Substitutions in a minibinder against a Burkholderiaceae attachment protein

The target is the protein required for attachment to host cells, from Burkholderiaceae.

Target sequence: MVEVTWLVVADGGRARVFRMPGLTLDLQEVEVLVNDEYTGTVLTEKDREKFAKRVATYLDEGRLHQLYNRLRLAMESKFLGMVRSNLSEEARRMIFEQISEDLLPLSTQEIQARLRK

Starting binder sequence: SISEAERLVRFVEFSYHHPLRRRKRVERKARKRGGSPSPEQRAALDKLDRESAERALRLAEKFLRENPDLPDSEEKRRLLKVREKLKRAIEETR

Predicted complex (target, then binder):
């Protein structure tokens, strides 16, 4: 079985989705999700909750198409909880690591280095 | 369990369709307000759609480059088809 990991790095405004083939840390950015209200206005908590649901929906759809079989989530704990609560049970079971930290300020290479430990 | 080629093709097809659904969602929200997306929203969507298509195209081309002897198969035909759709989508966005 080939292991394919998706890494999601997110906050309430955007989510960067990466594919990691196998167990290597060669990150391929595959999608960026952006909150519909992210046009220079302050995001409300309701806006963040709606975005968390869209992130979860994207991940559930990816699972249904078998696009990944392992999931790593990196986002601050409140937003992580929102995303996690909206995931299907099947997708939640694919989570093998949660990093309760906002990694969006990091470049792809910095994220790679952080995950190599 | 599906093959690596099938997974790659599914992902590229998934990535081709995601921006189309996103644009429809934004347009629907604007119609509920009695209007259309603002020029700023349209520019942001065009940029996101182009970037999404470019990422998917790079993934497809990398796979083909790494598998030059890939036999003629349903997966290969699907991948070549969506690659051309992605090229066209990129040409049409600004």
């Amino acid at each position: 079985m080939v292991e394919v990991t998706w890494l999601v790095v997110a906050d309430g405004g955007r989510a960067r989705v990466f594919r990691m083939p196998g167990l290597t840390l060669d990150l391929q950015e595959v999608e960026v999700l952006v909150n519909d209200e992210y046009t220079g206005t302050v995001l409300t908590e309701k806006d963040r909750e709606k975005f968390a649901k869209r992130v979860a929906t994207y991940l559930d759809e990816g699972r249904l198409h078998q696009l990944y079989n392992r999931l790593r989530l990196a986002m601050e704990s409140k937003f992580l909880g929102m995303v996690r609560s909206n995931l299907s049970e099947e997708a939640r079971r694919m989570i093998f690591e949660q990093i309760s930290e906002d990694l969006l300020p990091l470049s792809t290479q910095e994220i790679q280095a952080r995950l190599r430990k | 369990s599906i093959s690596e080629a099938e997974r790659l093709v599914r992902f590229v097809e998934f990535s081709y369709h995601h921006p189309l659904r996103r644009r429809k969602r934004v347009e629907r929200k604007a119609r509920k307000r009695g209007g259309s997306p603002s020029p700023e929203q349209r520019a942001a969507l065009d940029k996101l759609d182009r970037e999404s298509a470019e990422r998917a195209l790079r993934l497809a081309e990398k796979f083909l480059r790494e598998n030059p002897d890939l036999p003629d198969s349903e997966e290969k035909r699907r991948l070549l088809k969506v690659r051309e759709k992605l090229k066209r989508a990129i040409e049409e966005t600004r």

All structures here are computer models, and every effect on binding is predicted from them rather than measured.

1. The binder's Arg7 rests against target Val4 and Leu67 and hydrogen-bonds to the Gln66 backbone, while its Lys29 forms a salt bridge with target Asp36. Does changing arginine 7 to lysine and lysine 29 to alanine make predicted binding worse than in the starting design? Yes, worse, so the start remains the parent, the best design so far. Lys7 bonds to the backbone of target Val2 instead, and Ala29 makes no lasting contact. Either the lost packing or the lost salt bridge could be responsible.

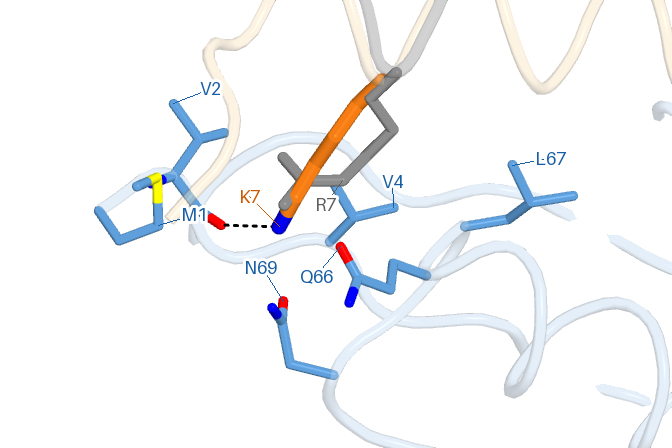
Arginine 7 to lysine, with the old side chain in gray, the new in orange, and target residues including Val2, Val4, Gln66 and Leu67 in blue. Dashes in these pictures mark polar contacts in a single prediction; only those that persist from model to model count as bonds in the text.

2. His18, on the binder's first helix, lies against target Glu31, Leu33 and Tyr58. Does changing histidine 18 to arginine, along with lysine 29 to arginine beside target Asp36, compromise recognition? Yes, predicted recognition is severely compromised. Arg18 keeps target Tyr58 and pairs with Glu61 but leaves Glu31 and Leu33, and Arg29 holds no steady partner. The new salt bridge apparently cannot make up for what the two positions give up.

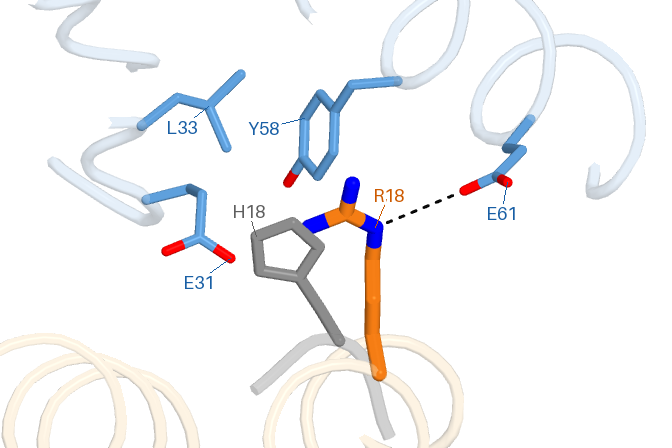
Histidine 18 to arginine, with target Glu31, Leu33, Tyr58 and Glu61.

3. Binder Arg21 pairs with target Glu61, and binder Val26 grazes target Asp36. True or false: changing arginine 21 to lysine and valine 26 to aspartate would favor binding over the parent? False; it is predicted to disfavor binding strongly. The variant cannot be placed reliably on the target, so its contacts are unknown. Repulsion between the new Asp26 and target Asp36 is a plausible cause.

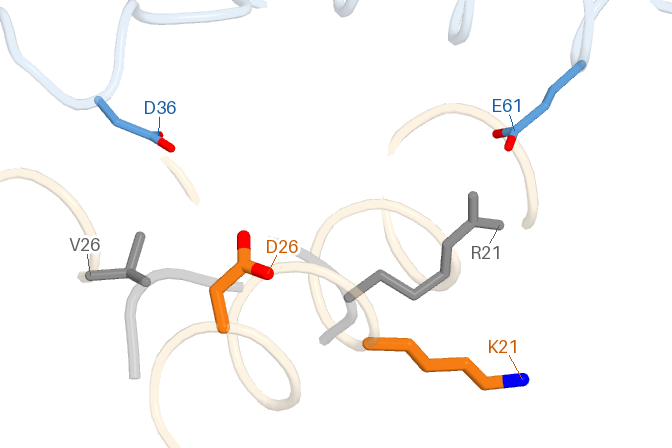
Arginine 21 to lysine and valine 26 to aspartate, laid onto the parent's pose beside target Asp36 and Glu61.

4. Binder Phe14 sits among target Tyr58, Glu61, His65 and Leu67, and binder Arg25 pairs with target Asp36 while lying against the like-charged Arg54. Would one anticipate weaker binding after changing phenylalanine 14 to tyrosine and arginine 25 to phenylalanine? Yes, much weaker binding is predicted. Tyr14 keeps most of the packing and hydrogen-bonds to target Glu61, but Phe25 only brushes the target, and binder His18 slips off target Glu31 and Leu33. Losing the Asp36 salt bridge may contribute, though this design does not separate the substitutions.

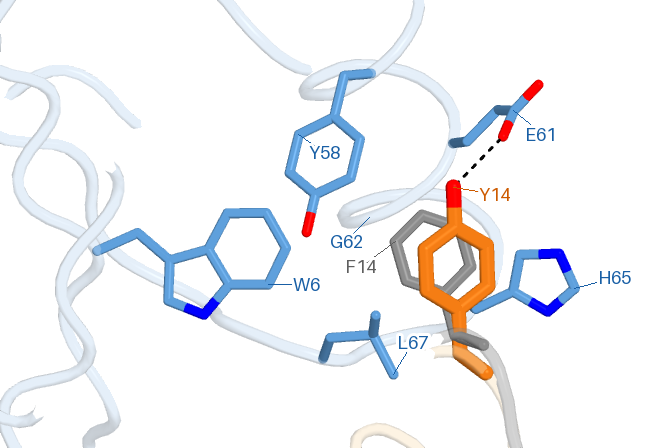
Phenylalanine 14 to tyrosine, among target residues including Tyr58, Glu61, His65 and Leu67.

5. Binder Lys62, on the second helix, lightly touches target Gln28, and binder Arg21 has its salt bridge to target Glu61. Is a design changing arginine 21 to lysine and lysine 62 to glutamate worse at binding than the parent? No, it is predicted to be better, and it becomes the parent. Lys21 keeps the bridge, Glu62 still only skims Gln28, and binder Phe14 gains contact with target Gly62. These small shifts do not clearly explain the gain.

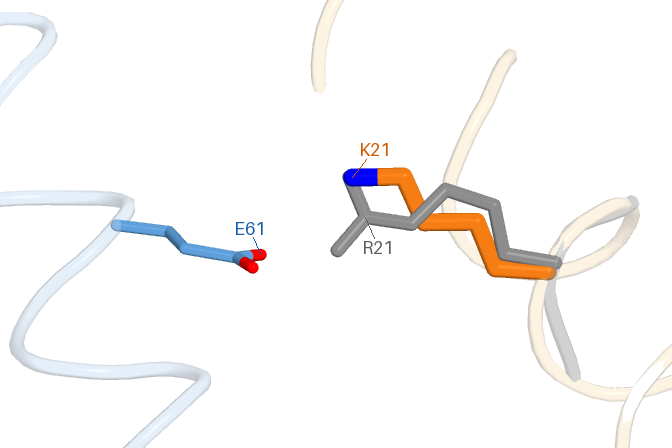
Arginine 21 to lysine, with target Glu61.

6. Binder Arg22 hydrogen-bonds to the backbone of target Val32, near where binder His18 meets target Glu31, Leu33 and Tyr58. Does changing histidine 18 to tyrosine and arginine 22 to methionine compromise recognition? Yes, modelled recognition falls sharply. Tyr18 retains only Tyr58, the Met22 side chain cannot donate the hydrogen bond, and binder Arg25 loses target Asp36. The larger ring may fit poorly beside the target strand, but the missing polar contacts could matter as much.

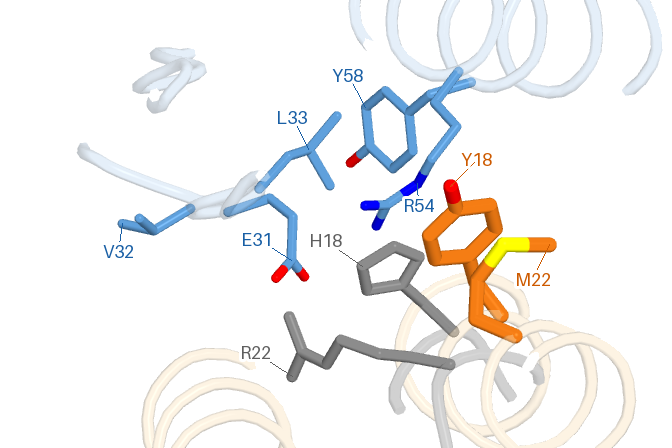
Histidine 18 to tyrosine and arginine 22 to methionine, with target Glu31, Val32, Leu33, Arg54 and Tyr58.

7. Binder Phe14 now covers target Tyr58, Glu61, Gly62, His65 and Leu67, and binder Arg7 holds target Val4, Leu67 and the Gln66 backbone. True or false: changing arginine 7 to histidine and phenylalanine 14 to valine would favor binding? False; predicted binding is far poorer. His7 keeps the packing without the hydrogen bond, and Val14 reaches only His65 and Leu67. Valine is probably too short to span the target helix as a ring does, though both substitutions may contribute.

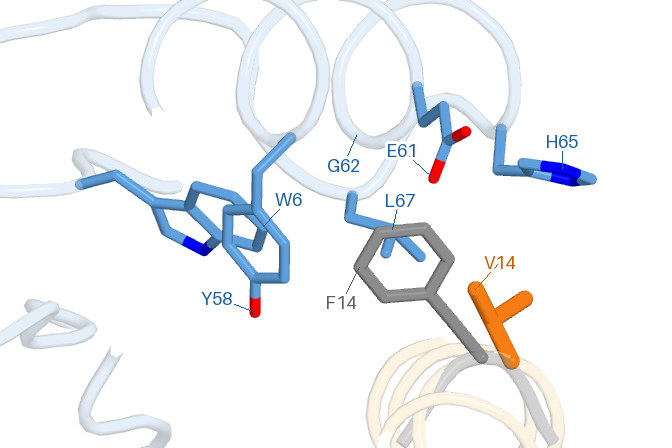
Phenylalanine 14 to valine, with target residues including Tyr58, Glu61, Gly62, His65 and Leu67.

8. Binder Phe11 contacts target Trp6, Val30 and Leu67, while binder Leu59 hardly reaches target Arg19 and Gln28. Would one expect a design changing phenylalanine 11 to leucine and leucine 59 to isoleucine to bind less well than the parent? No; better binding is expected, and both substitutions carry forward into a new parent. Leu11 lies against target Arg19, Val30 and Leu67, and Ile59 against target Gln28 and Val30. Binder Glu62 now hydrogen-bonds to Gln28, and binder Arg55 adds target Val32. Together the substitutions seem to seat the second helix more snugly along the target strand.

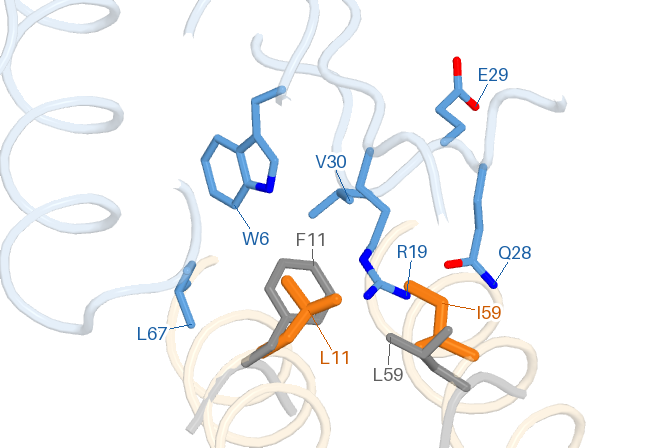
Phenylalanine 11 to leucine and leucine 59 to isoleucine, with target residues including Trp6, Arg19, Gln28, Val30 and Leu67.

9. Binder Arg55 runs along the target strand from Glu29 to Val32, forming salt bridges with Glu29 and Glu31, and binder Arg33 grazes target Glu37. Does changing arginine 33 to leucine and arginine 55 to lysine make binding worse? No, predicted binding is comparable, and the parent stays. Leu33 has no steady contact and Lys55 keeps only Glu29, while binder Lys29 picks up target Glu37. A positive charge beside this acidic strand may matter more than the full extent of the packing.

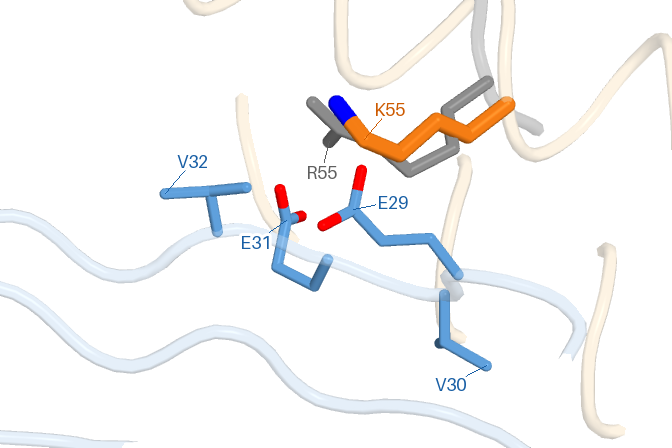
Arginine 55 to lysine, with target Glu29, Val30, Glu31 and Val32.

10. Binder Glu4 has no stable partner, whereas binder Phe14 spans the target patch from Tyr58 to Leu67. Does changing glutamate 4 to aspartate and phenylalanine 14 to tyrosine compromise recognition? No, predicted recognition is essentially unaffected, and the parent is kept. Asp4 stays free, and Tyr14 preserves the ring's contacts while hydrogen-bonding to the backbone of target Tyr58. Either ring seems to serve, which points toward Phe25 as the problem in design 4, although the parents differ.

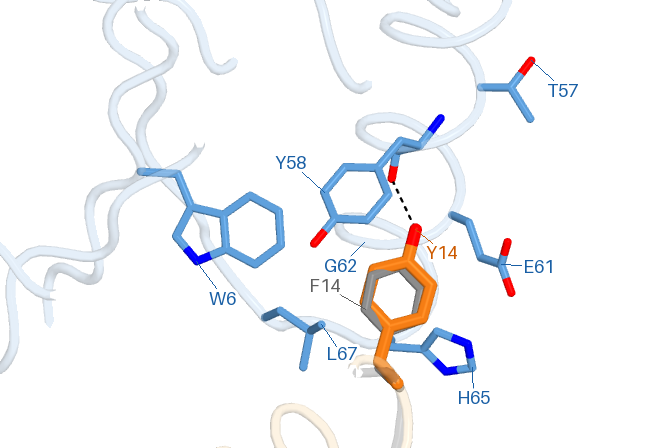
Phenylalanine 14 to tyrosine, with target residues including Tyr58, Glu61, Gly62, His65 and Leu67.

11. In this parent, binder Lys21 only brushes target Glu61, and binder Glu62 hydrogen-bonds to target Gln28. True or false: changing lysine 21 to arginine and glutamate 62 to histidine would favor binding? False; computed binding is about the same, and neither substitution is kept. Arg21 and His62 touch those partners only lightly, and binder Lys29 gains a salt bridge to target Glu37. The hydrogen bond to Gln28 appears dispensable.

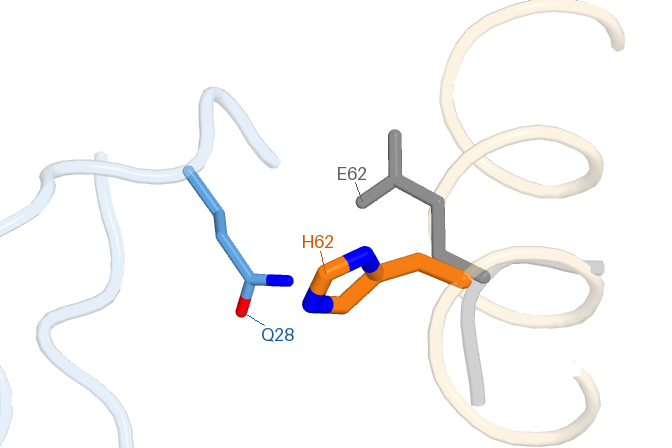
Glutamate 62 to histidine, with target Gln28.

12. Binder Ile59 rests on target Gln28 and Val30, and binder Glu4 remains unpaired. Would one anticipate weaker binding from changing glutamate 4 to aspartate and isoleucine 59 to phenylalanine? No, comparable binding is predicted, so the parent stands. Asp4 grazes target Val2, and Phe59 adds target Glu29, but binder Leu11 loses target Arg19 and binder Glu62 loses its hydrogen bond. There seems to be room for a larger hydrophobic group, with gains and losses roughly cancelling.

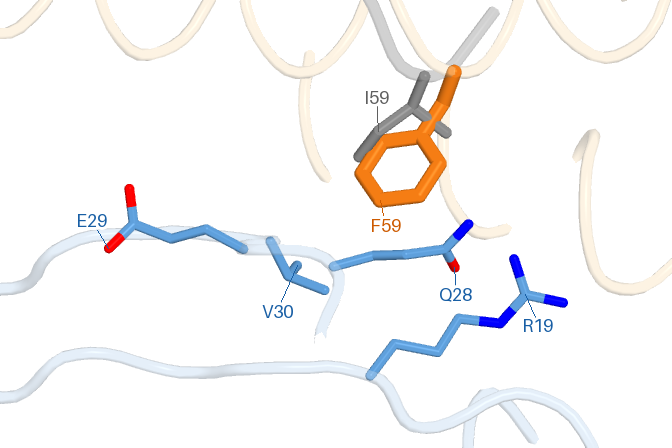
Isoleucine 59 to phenylalanine, with target Arg19, Gln28, Glu29 and Val30.

13. Glu75 and Ala89 sit on the binder's third helix, without lasting target contacts. Is a design changing glutamate 75 to arginine and alanine 89 to valine worse at binding than the parent? No, the two are predicted to be comparable, and the parent is retained. Neither new side chain engages the target, which probably explains why even a charge reversal makes little difference.

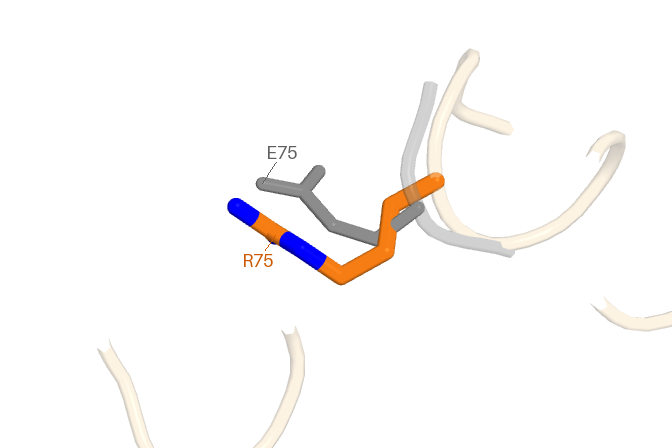
Glutamate 75 to arginine, with no target residue near enough to be drawn.

14. Binder Arg55 pairs with target Glu29 and Glu31, and a helical turn away Ile59 meets target Gln28 and Val30. Does changing arginine 55 to tyrosine and isoleucine 59 to histidine compromise recognition? Yes, predicted recognition suffers greatly. Tyr55 still lies along the strand and hydrogen-bonds to Glu29, but both salt bridges are gone. His59 bonds to the Glu29 backbone and leaves Val30. Hydrogen bonds appear to be a poor exchange here for charge pairing and hydrophobic contact.

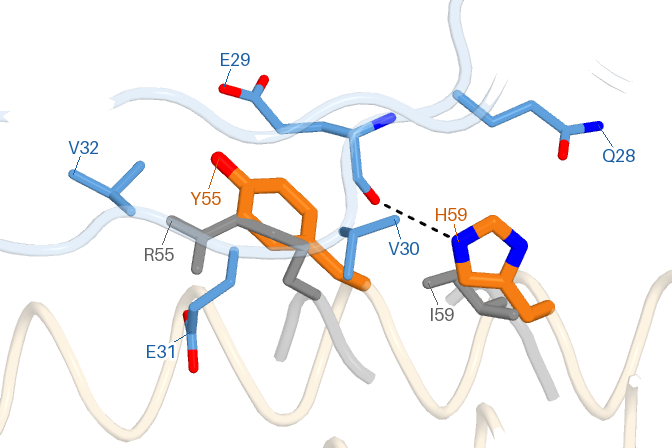
Arginine 55 to tyrosine and isoleucine 59 to histidine, along target Gln28 to Val32.

15. Ile2, in a loop at the binder's N-terminus, leans on target Gln66, and binder Arg55 covers target Glu29 to Val32. True or false: changing isoleucine 2 to asparagine and arginine 55 to valine would favor binding? False; it is predicted to disfavor binding. Asn2 makes no steady contact, and Val55 touches only target Val30. Binder Arg10 gains a hydrogen bond to Gln66, apparently too little to offset the lost salt bridges and packing.

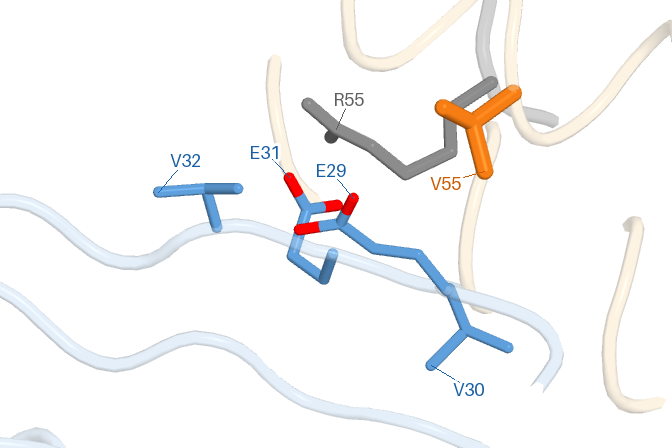
Arginine 55 to valine, with target Glu29, Val30, Glu31 and Val32.

16. Binder His18 now contacts target Glu31 and Tyr58, and binder Arg25 pairs with target Asp36 beside Arg54. Would one expect poorer binding after changing histidine 18 to glycine and arginine 25 to glutamate? Yes, weaker binding is expected. Neither new residue holds on to the target. Glycine has no side chain to pack and tends to loosen helices, and glutamate cannot form a salt bridge with aspartate, so either could account for the decline.

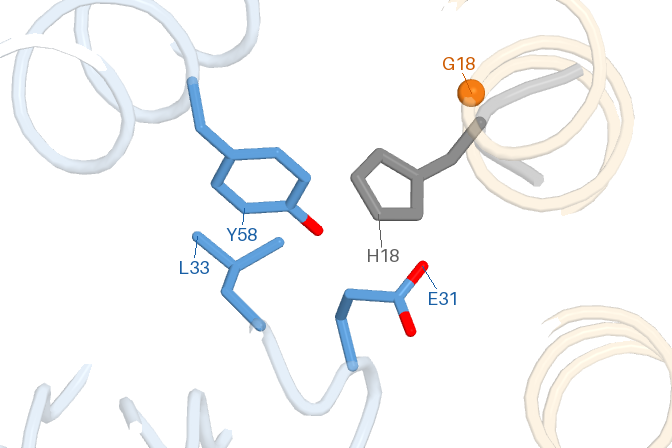
Histidine 18 to glycine, with target Glu31, Leu33 and Tyr58.

17. Binder Phe14 lies on the target helix bearing Tyr58 and His65, and binder Arg55 bridges target Glu29 and Glu31. Does changing phenylalanine 14 to tyrosine and arginine 55 to aspartate make binding worse than in the parent? Yes, it is predicted to be far worse. No reliable bound arrangement emerges from which to read contacts. Because Tyr14 is tolerated in design 10, the likely cause is Asp55, which would place a negative charge beside the target's glutamates.

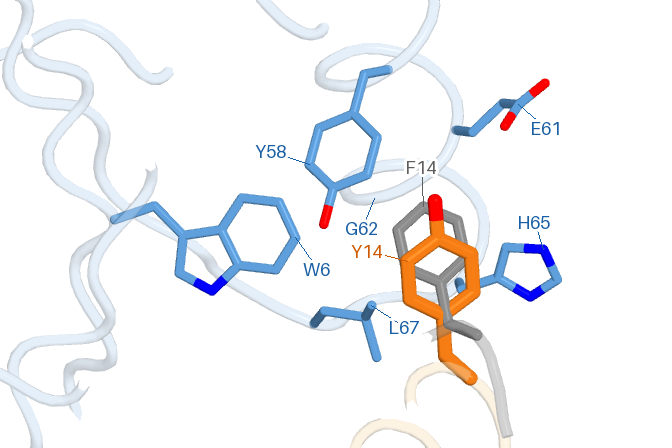
Phenylalanine 14 to tyrosine, with target residues including Trp6, Tyr58, Glu61, His65 and Leu67.

18. Binder Leu8 just reaches target Arg19, and binder Glu4 has no steady contact. Does changing glutamate 4 to arginine and leucine 8 to glutamate compromise recognition? No, modelled recognition is about the same, and the parent stays. Arg4 remains free, while Glu8 forms a salt bridge with Arg19. That pairing may only repay the cost of drawing the charged groups away from water.

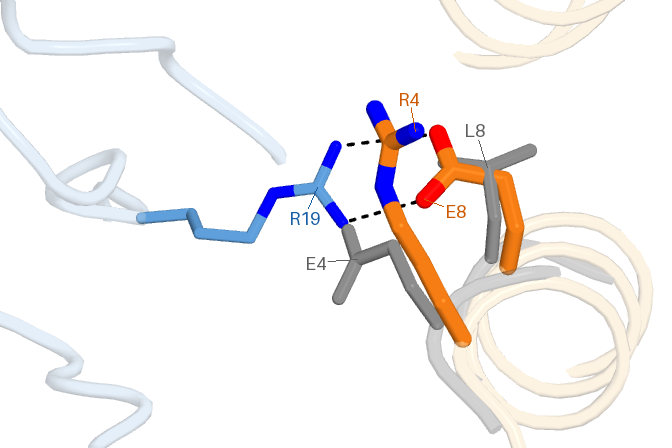
Leucine 8 to glutamate and glutamate 4 to arginine, with target Arg19.

The best overall is design 8, which combines phenylalanine 11 to leucine, arginine 21 to lysine, leucine 59 to isoleucine and lysine 62 to glutamate. It is predicted to bind far better than the start, and its interface is modelled with confidence.

Final binder sequence: SISEAERLVRLVEFSYHHPLKRRKRVERKARKRGGSPSPEQRAALDKLDRESAERALRIAEEFLRENPDLPDSEEKRRLLKVREKLKRAIEETR

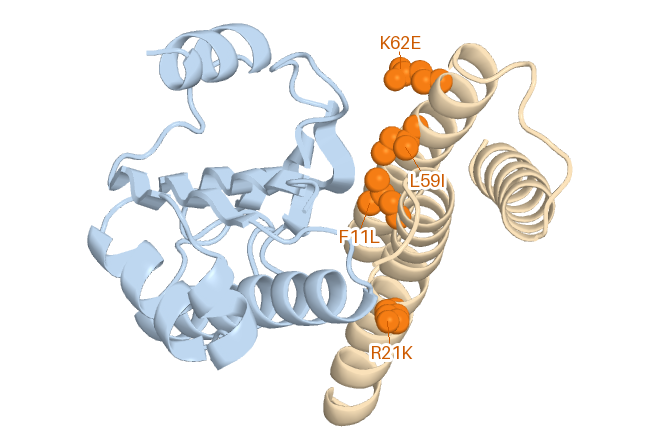
The whole final complex, with the target in pale blue, the binder in pale orange and the side chains that differ from the start as orange spheres.

The predictions favor a binder that lays hydrophobic side chains from its first two helices over target Val30, Tyr58 and Leu67, with positive charges facing the nearby acidic residues. On the first helix, that means an aromatic ring at 14, histidine at 18, arginine at 7 to reach target Val4 and the Gln66 backbone, and Arg25 and Lys29 facing target Asp36. Leucine at binder position 11 is favored together with isoleucine at 59, where phenylalanine also fits. Binder position 55 does best with arginine or lysine beside target Glu29 and Glu31. Binder positions 4, 8, 21, 33, 62, 75 and 89 appear more forgiving.

Predicted binding falls in designs that remove the positive charge at binder position 25 or 55, shrink the side chain at 14, replace Arg7 or His18, or put aspartate at 26 or 55 near the target's own acids. Since the substitutions come in pairs, these preferences for single positions remain inferences.